A binder for this site on a cyanobacterial ferredoxin has to settle on a helical surface crowded with charge. Glutamates and arginines lie side by side, with a few leucines, a tyrosine and a proline among them, so a side chain that suits one neighbour may be at odds with the next. The binder here is a nanobody, numbered sequentially along its chain, as is the target. All structures and outcomes are computed predictions, and none has been measured in an experiment.

The target's sequence: MSEVSRLQETVNNLALQKIQRHIFLCADQTKPKCCSHEAGVESWNYLKRRLSELKLDQPNSDPSCLVFRTKANCLRVCCSGPILLIYPEGVWYQKATPEVIERIIQEHLLNNCLVEEYLFLHRCLPNSELQTDQVP

The starting nanobody: QVQLQESGGGLVQAGGSLRLSCAASGTIDDDYDAGWYRQAPGKEREFVATIVSSGFKTYADSVKGRFTISRDNAKNTVYLQMNSLKPEDTAVYYCAVTLLSRGRKTYWGQGTQVTVSS

Backbone model:
């Protein structure tokens, strides 16, 4: 199987073109500046388990709710961790312990309401101006 | 199919207590999340509390320390103990159950009115 075919099969199996939200969690850090290593691992394991239990990370259940997750070694915010970031909304949450993560799941992911107490930045990124048809 | 029956709502004076019950009927196992939500007139529904399948409990900040969620798996019943009630707790309270073994299907009760007078 060619490398291109394997990539396309992976894209299709993960439904990458259909993700609605992408969560980044600062965890398993080489240098634990935002929180302790143990706190980050605990929060990551909780997030992974709960998204799976709710089928939010599975492309075959309800693609209108598909949530991707990535463990980030560092999000460069070196305090008040674990730090949890959600795109496309551009919402940054502090102190993302398992209790806070469950509130984010219930309120933000399932009910589209911000968890204001733990939010410290809300910045939706600008639209891309990338173009493919420019000919001089 | 799962059907949810709430009970325990009513009129109570500020500072009082109520216990809401949510009885689930139909075929369910112990692998579910349960929660309580509320909606006051003219407002959006808001999260109150959840108890996940492992027993981990989570509360909205506005009710933490005053409300306790629990469940009795033998009776397939979820409870919300509401203490130190305030007028701002006045709302219709809805029970929700999400069956993890049947893909994230969520069932809702019809709601029970809680009214807290000053």
């Amino acid at each position: 199987m060619s490398e291109v075919s394997r990539l396309q099969e992976t894209v299709n199996n993960l439904a990458l073109q259909k993700i609605q939200r992408h969560i980044f969690l600062c965890a398993d850090q080489t240098k634990p500046k935002c929180c302790s290593h143990e706190a980050g691992v605990e929060s990551w394991n909780y997030l992974k388990r709960r998204l799976s239990e709710l089928k939010l990370d599975q492309p075959n259940s309800d693609p209108s709710c598909l949530v991707f997750r990535t463990k980030a070694n560092c999000l460069r915010v070196c305090c008040s961790g674990p730090i949890l970031l959600i795109y496309p909304e551009g919402v940054w949450y502090q102190k993302a312990t398992p209790e806070v993560i469950e509130r984010i799941i219930q309120e933000h992911l399932l009910n589209n309401c911000l968890v204001e107490e733990y939010l410290f930045l809300h910045r939706c990124l600008p639209n891309s101006e990338l173009q493919t048809d420019q000919v001089p | 199919q799962v059907q949810l029956q709430e009970s325990g709502g009513g009129l109570v004076q500020a500072g009082g207590s109520l216990r809401l019950s949510c009885a689930a009927s139909g075929t369910i196992d112990d692998d579910y999340d349960a929660g309580w939500y509320r909606q006051a007139p003219g407002k959006e529904r808001e999260f109150v509390a959840t108890i996940v399948s492992s027993g981990f409990k989570t509360y909205a900040d506005s009710v933490k320390g005053r409300f306790t969620i629990s469940r009795d798996n033998a009776k397939n019943t979820v409870y919300l103990q509401m203490n130190s009630l305030k007028p701002e707790d006045t709302a219709v309270y809805y029970c929700a159950v999400t069956l993890l073994s049947r893909g994230r299907k969520t069932y809702w009760g019809q709601g029970t009115q809680v009214t807290v007078s000053s």

At the outset, the nanobody's D33 in CDR1 forms a salt bridge with the target's R50. Its CDR2 lies against the target's Y46 and the helical stretch from P98 to R103, while CDR3 covers the area around the target's L54. Each variant is compared with the working design, the best found so far.

With T58→N in CDR2 and G103→W in CDR3, the binder is expected to bind the target less avidly. T58 rests against the target's E99, E102 and R103, whereas G103 only grazes the target's K55. The variant has no reliable pose, so neither the amide nor the bulky indole can be singled out.

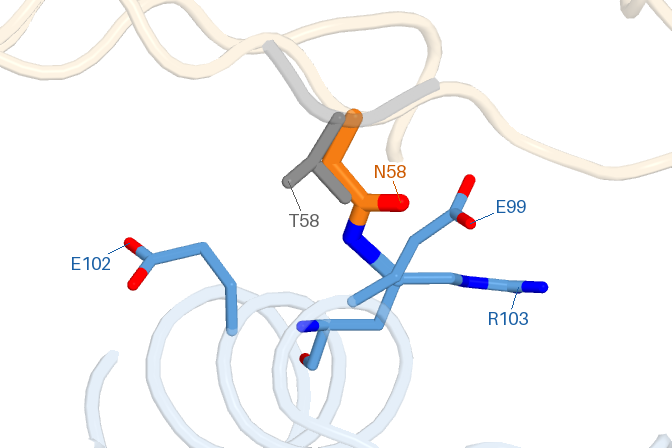
T58→N beside the target's E99, E102 and R103, with the old side chain in gray, the new one in orange and target residues in blue. Each close-up shows one of several predicted models, with close polar atoms joined by dashes; only those that persist from model to model count as bonds in the text.

If T58→Y and L100→E were made, predicted binding would be compromised. The binder's L100, in CDR3, packs against the target's E53 and L54, and a glutamate there could put like charges together. Tyrosine also needs far more room than threonine. Both explanations are inferences, since the model cannot place this variant with confidence.

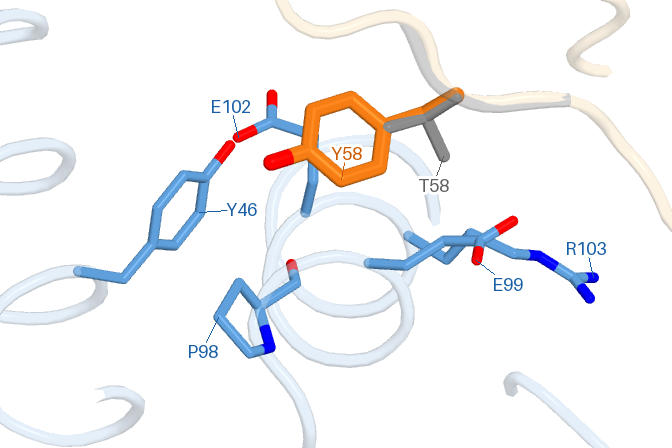
T58→Y, laid onto the earlier pose, with the target's Y46, P98, E99, E102 and R103.

The variant with T58→Q and G103→R is predicted to be less able to bind. Glutamine lengthens the side chain facing the target's E99, E102 and R103, and arginine adds a positive charge near the target's K55. No dependable complex emerges to separate their effects.

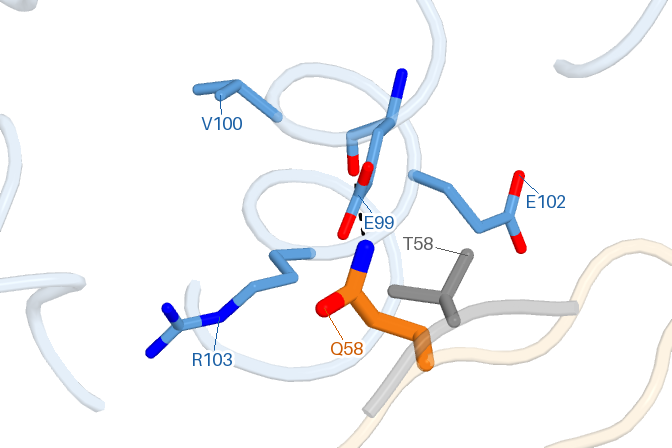
T58→Q with the target's E99, V100, E102 and R103.

For D33→W with R104→Y, predicted binding goes down. The first swap removes the carboxylate that pairs with the target's R50. The second replaces a CDR3 arginine that hydrogen-bonds to the backbone of the target's L54 and lies against L54 and L56. Whether the aromatic rings find contacts of their own is unclear, as the pose is uncertain.

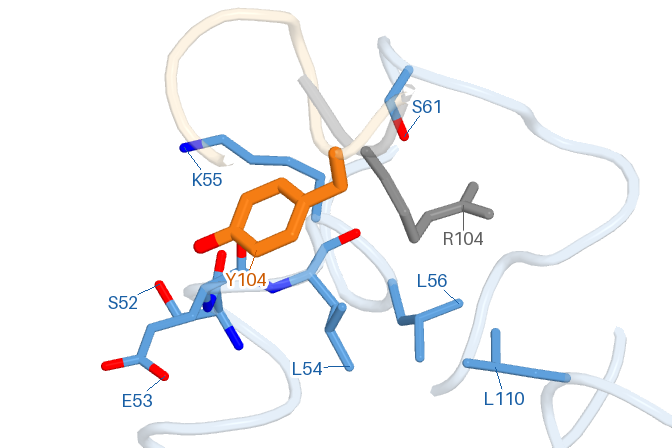
R104→Y, laid onto the earlier pose, with the target's S52 to L56, S61 and L110.

If the binder takes F56→E and L100→N, it is predicted to bind less strongly. F56, in CDR2, sits against the target's Y46, P98 and E99, and L100 against the target's E53 and L54. Both swaps trade hydrocarbon for polar groups that are costly to strip of water, a plausible reason why no convincing pose is found.

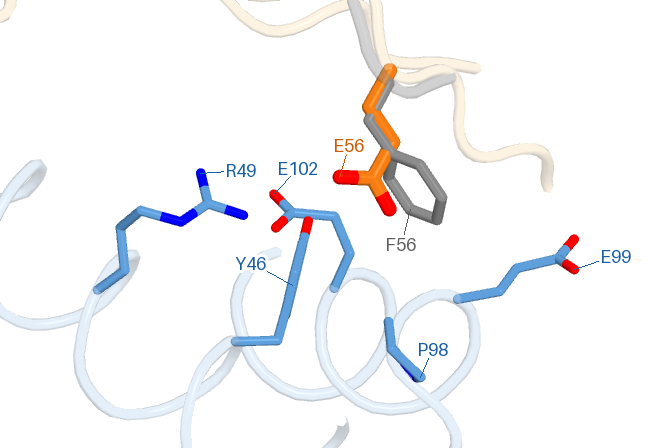
F56→E, laid onto the earlier pose, with the target's Y46, R49, P98, E99 and E102.

With D33→W alone, the binder is expected to hold the target less tightly. This swap is therefore enough to leave the complex poorly defined, even with the binder's R104 intact. Tryptophan cannot replace the salt bridge to the target's R50, and its bulk may add to the cost.

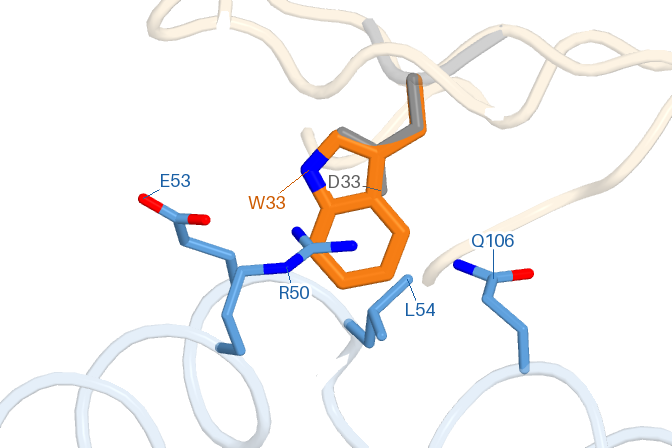
D33→W, laid onto the earlier pose, with the target's R50, E53, L54 and Q106.

If L100→Y were made, modelled binding would suffer. Leucine offers a compact, branched surface to the target's E53 and L54, and the broad ring and hydroxyl of tyrosine may fit there less well. The model gives no firm placement against which to check this.

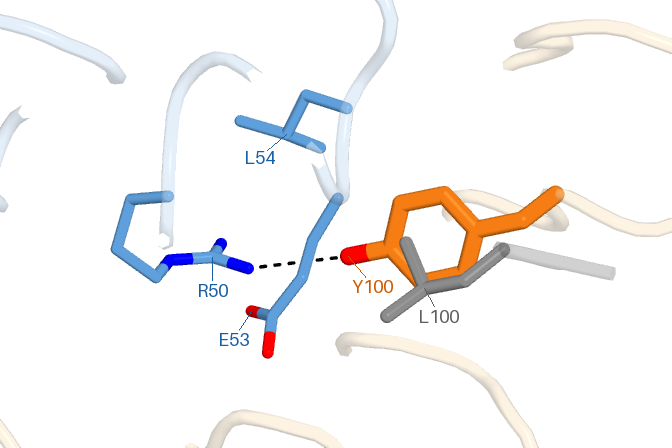
L100→Y with the target's R50, E53 and L54.

The S53→D variant is expected to be a poorer binder. This CDR2 serine makes only glancing contact with the target's E53, but aspartate would bring a negative charge close to that glutamate. Repulsion is a reasonable guess, though the resulting pose is unresolved.

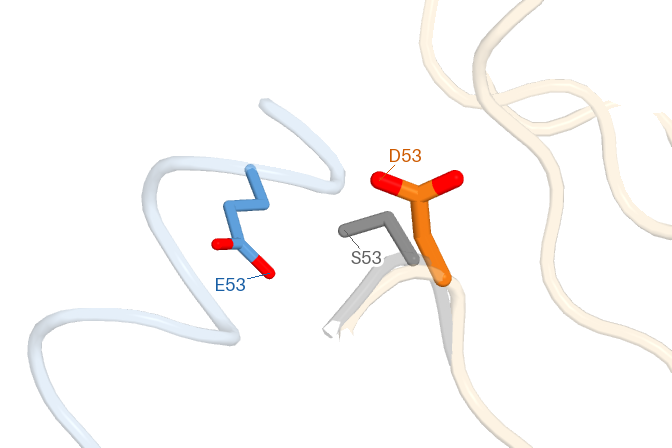
S53→D beside the target's E53.

For D33→Y with F56→L, computed binding falls. The binder gives up both its charge pairing with the target's R50 and the aromatic face it presents to the target's Y46 and P98. Without a trustworthy structure or a separate test, it remains open whether leucine could serve at 56.

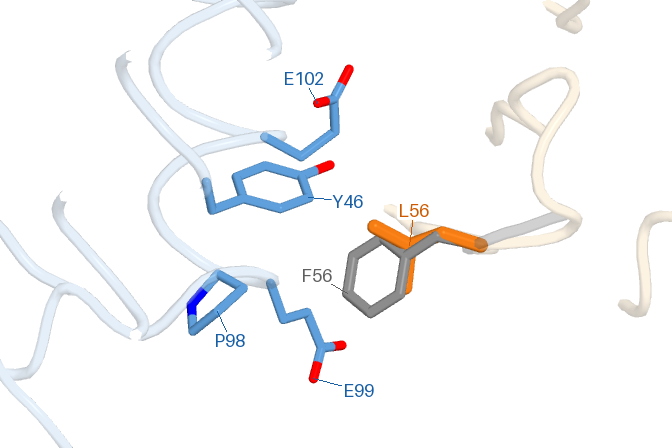
F56→L, laid onto the earlier pose, with the target's Y46, P98, E99 and E102.

If the binder is edited by D33→S and T58→L, it is predicted to bind more weakly. Serine is small but has no charge to offer the target's R50, and leucine extends further than threonine toward the target's E99, E102 and R103. The docking is again uncertain, and the starting sequence remains the working design.

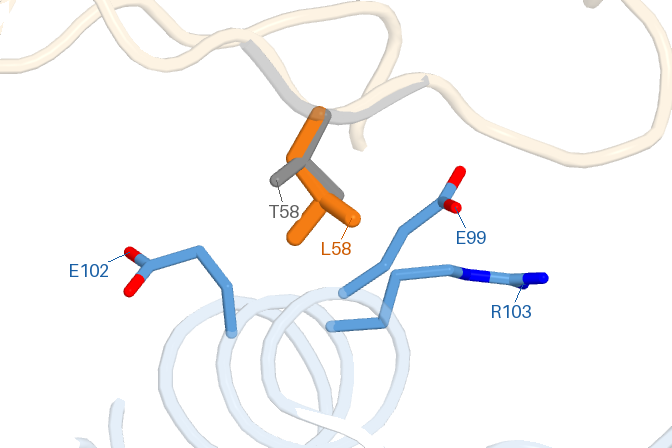
T58→L, laid onto the earlier pose, with the target's E99, E102 and R103.

With V52→I and T58→V, both in CDR2, the binder is predicted to bind more avidly. I52 keeps valine's contacts with the target's R50 and E102 and also reaches Y46. V58 has nearly the shape of threonine, with a methyl in place of the hydroxyl, and meets the same target residues, E99, E102 and R103. The pair probably improves nonpolar packing with little added bulk, although the credit cannot be divided. Both swaps enter the working design.

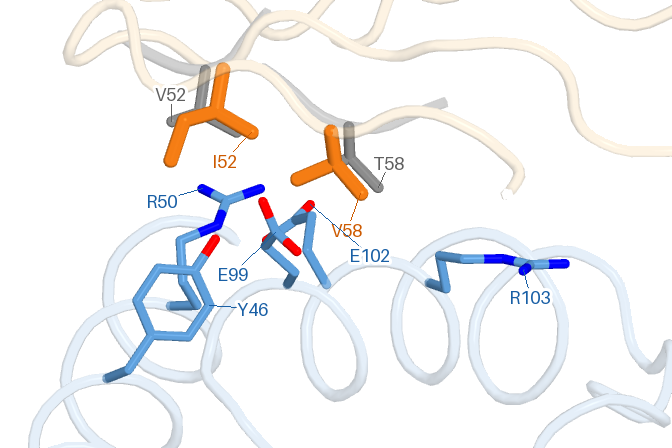
V52→I and T58→V with the target's Y46, R50, E99, E102 and R103.

If D33→T and G103→P were made, predicted binding would be severely compromised. D33 lies near the like charge of the target's E102, but removing it also forfeits the salt bridge to R50. The binder's G103 has no steady contact at this stage, yet proline could restrict the shape of CDR3. Either swap might explain why the model no longer settles on a pose.

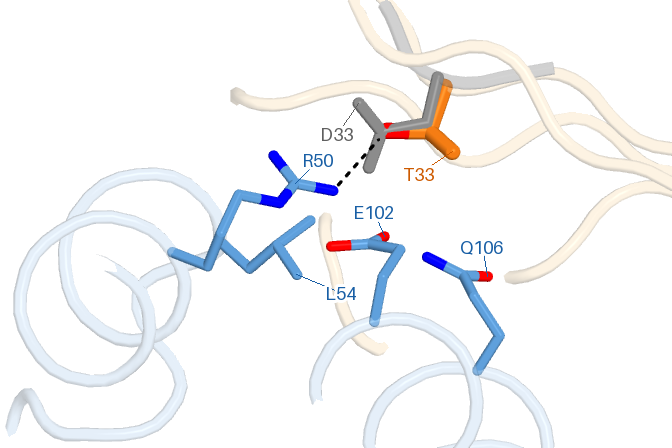
D33→T with the target's R50, L54, E102 and Q106.

The V58→K variant is expected to be far less able to bind. Valine packs against the target's E99, E102 and R103, and two glutamates might seem to invite a lysine, yet no credible complex forms in the model. Every variant with a larger residue at 58 has fared worse, which suggests that space is limited, though the charge of the target's R103 could also contribute here.

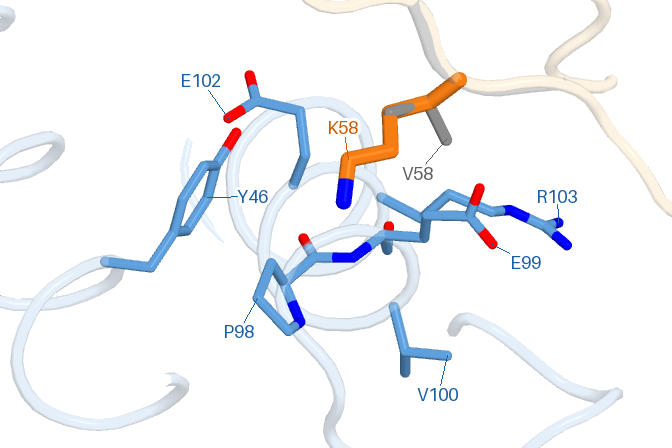
V58→K, laid onto the earlier pose, with the target's Y46, P98, E99, V100, E102 and R103.

For T98→I in CDR3, predicted binding goes up. Threonine scarcely reaches the target's L54, whereas isoleucine packs against it, a natural match of two aliphatic side chains. In the framework, the binder's Y37 gains hydrogen bonds to the target's Q106 and N111, and its F47 meets Q106. The binder's D61 loses a hydrogen bond to the target's Y118, and its L100 slips off L54. The swap is carried forward.

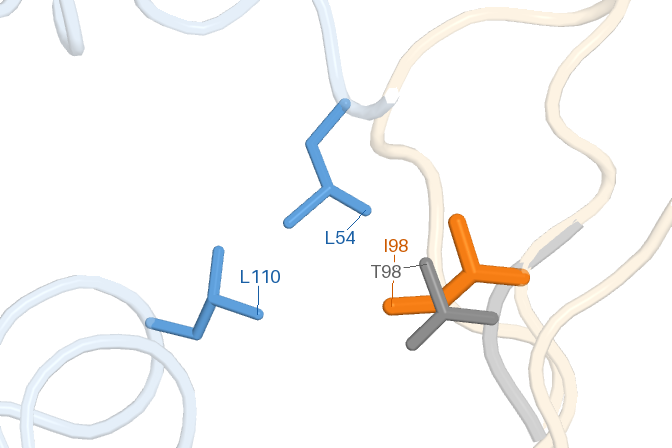
T98→I with the target's L54 and L110.

If the binder takes D31→N in CDR1, it is predicted to bind more strongly. Neither residue has a steady contact with the target, so the contacts do not explain the gain. N31 joins the working design.

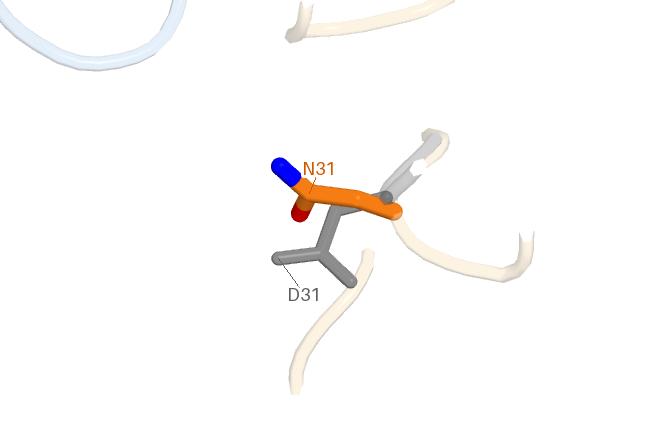
D31→N, with no target residue close enough to be drawn.

With V58→A and G103→R, the binder is expected to grip the target more firmly. Alanine keeps only the target's E102 of valine's three partners, and R103 of the binder just brushes the target's K55 and S61. Around it, the binder's L100 and R102 gain backbone hydrogen bonds to the target's K55. The binder's R104 gains a hydrogen bond to the backbone of the target's L54 while losing its contacts with L56 and D62, including a salt bridge to the latter. A reseated CDR3 may account for the gain, but neither swap is isolated. G103→R also appeared in a lower-ranked variant alongside T58→Q, so it cannot be judged apart from its context. Both swaps are kept.

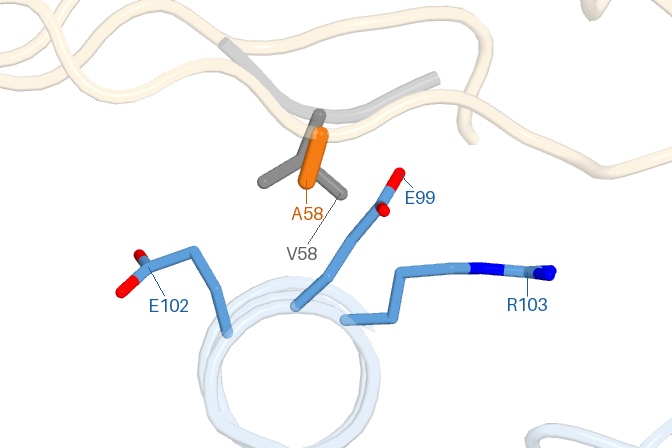
V58→A with the target's E99, E102 and R103.

If I98→L and L100→I were made, computed binding would be little changed. L98 packs on the target's L110 in place of L54, while I100 stays on L54 but lacks the backbone hydrogen bond to K55. Among other shifts, the binder's R102 loses its bond to the target's K55, its R104 gains one to that residue's backbone, and its D33 gains one to the target's Q106. Gains and losses appear to balance for this pair of isomers, and the working design stands.

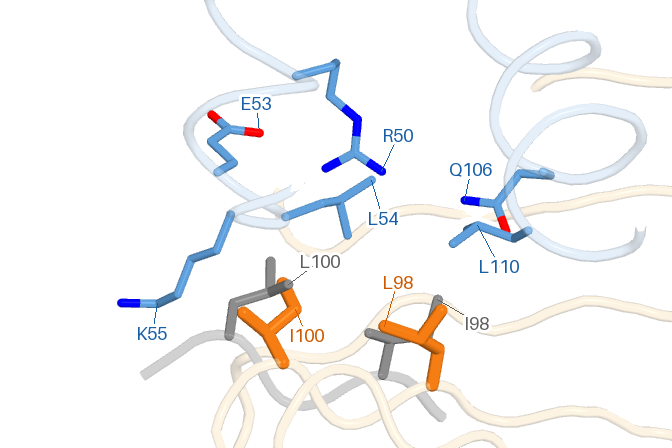
I98→L and L100→I with the target's R50, E53, L54, K55, Q106 and L110.

The variant with D33→S and Y59→W is expected to be much less able to bind. S33 still hydrogen-bonds to the target's R50, but the salt bridge is gone. In CDR2, Y59 only skims the target's E99 and R103, while W59 makes a backbone hydrogen bond to E99. There are new contacts with the target's Q106, but the binder's F47 leaves that residue and its D61 loses a salt bridge to the target's R103. Neutral hydrogen bonds seem a poor exchange for two ion pairs, though the swaps' separate effects are unknown.

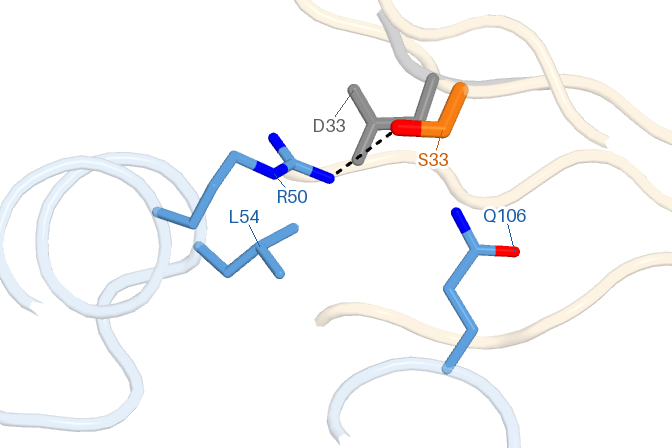
D33→S with the target's R50, L54 and Q106.

The best design overall carries D31→N, V52→I, T58→A, T98→I and G103→R. It is predicted to bind far better than the starting nanobody, and its interface is modelled with confidence.

Its sequence: QVQLQESGGGLVQAGGSLRLSCAASGTIDDNYDAGWYRQAPGKEREFVATIISSGFKAYADSVKGRFTISRDNAKNTVYLQMNSLKPEDTAVYYCAVILLSRRRKTYWGQGTQVTVSS

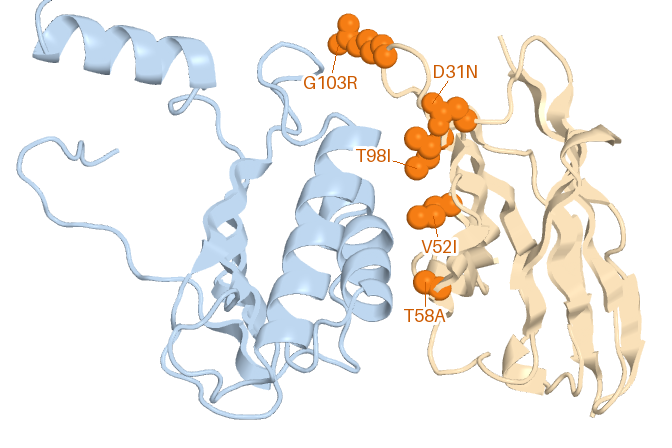
The final complex, with the target in pale blue, the binder in pale orange and the side chains that differ from the start as orange spheres.

Against this target, the predictions favor a few well-placed charges around close nonpolar packing. The binder's D33 pairs with the target's R50, and every variant that replaces it fares worse. In the framework, D61 and K64 pair with the target's R103 and E99, while Y37 and F47 engage the area around Q106, although none of these four is varied. In CDR2, the favored arrangement is isoleucine at 52 against the target's R50 and E102, phenylalanine at 56 against Y46 and P98, and a small residue such as alanine or valine at 58. In CDR3, it is branched aliphatic side chains at 98 and 100 around the target's L54, with hydrogen bonds from the loop to L54 and K55. The predictions argue against long or bulky residues at binder position 58, tyrosine and perhaps polar residues at 100, an acid at 53, and any loss of the carboxylate at 33.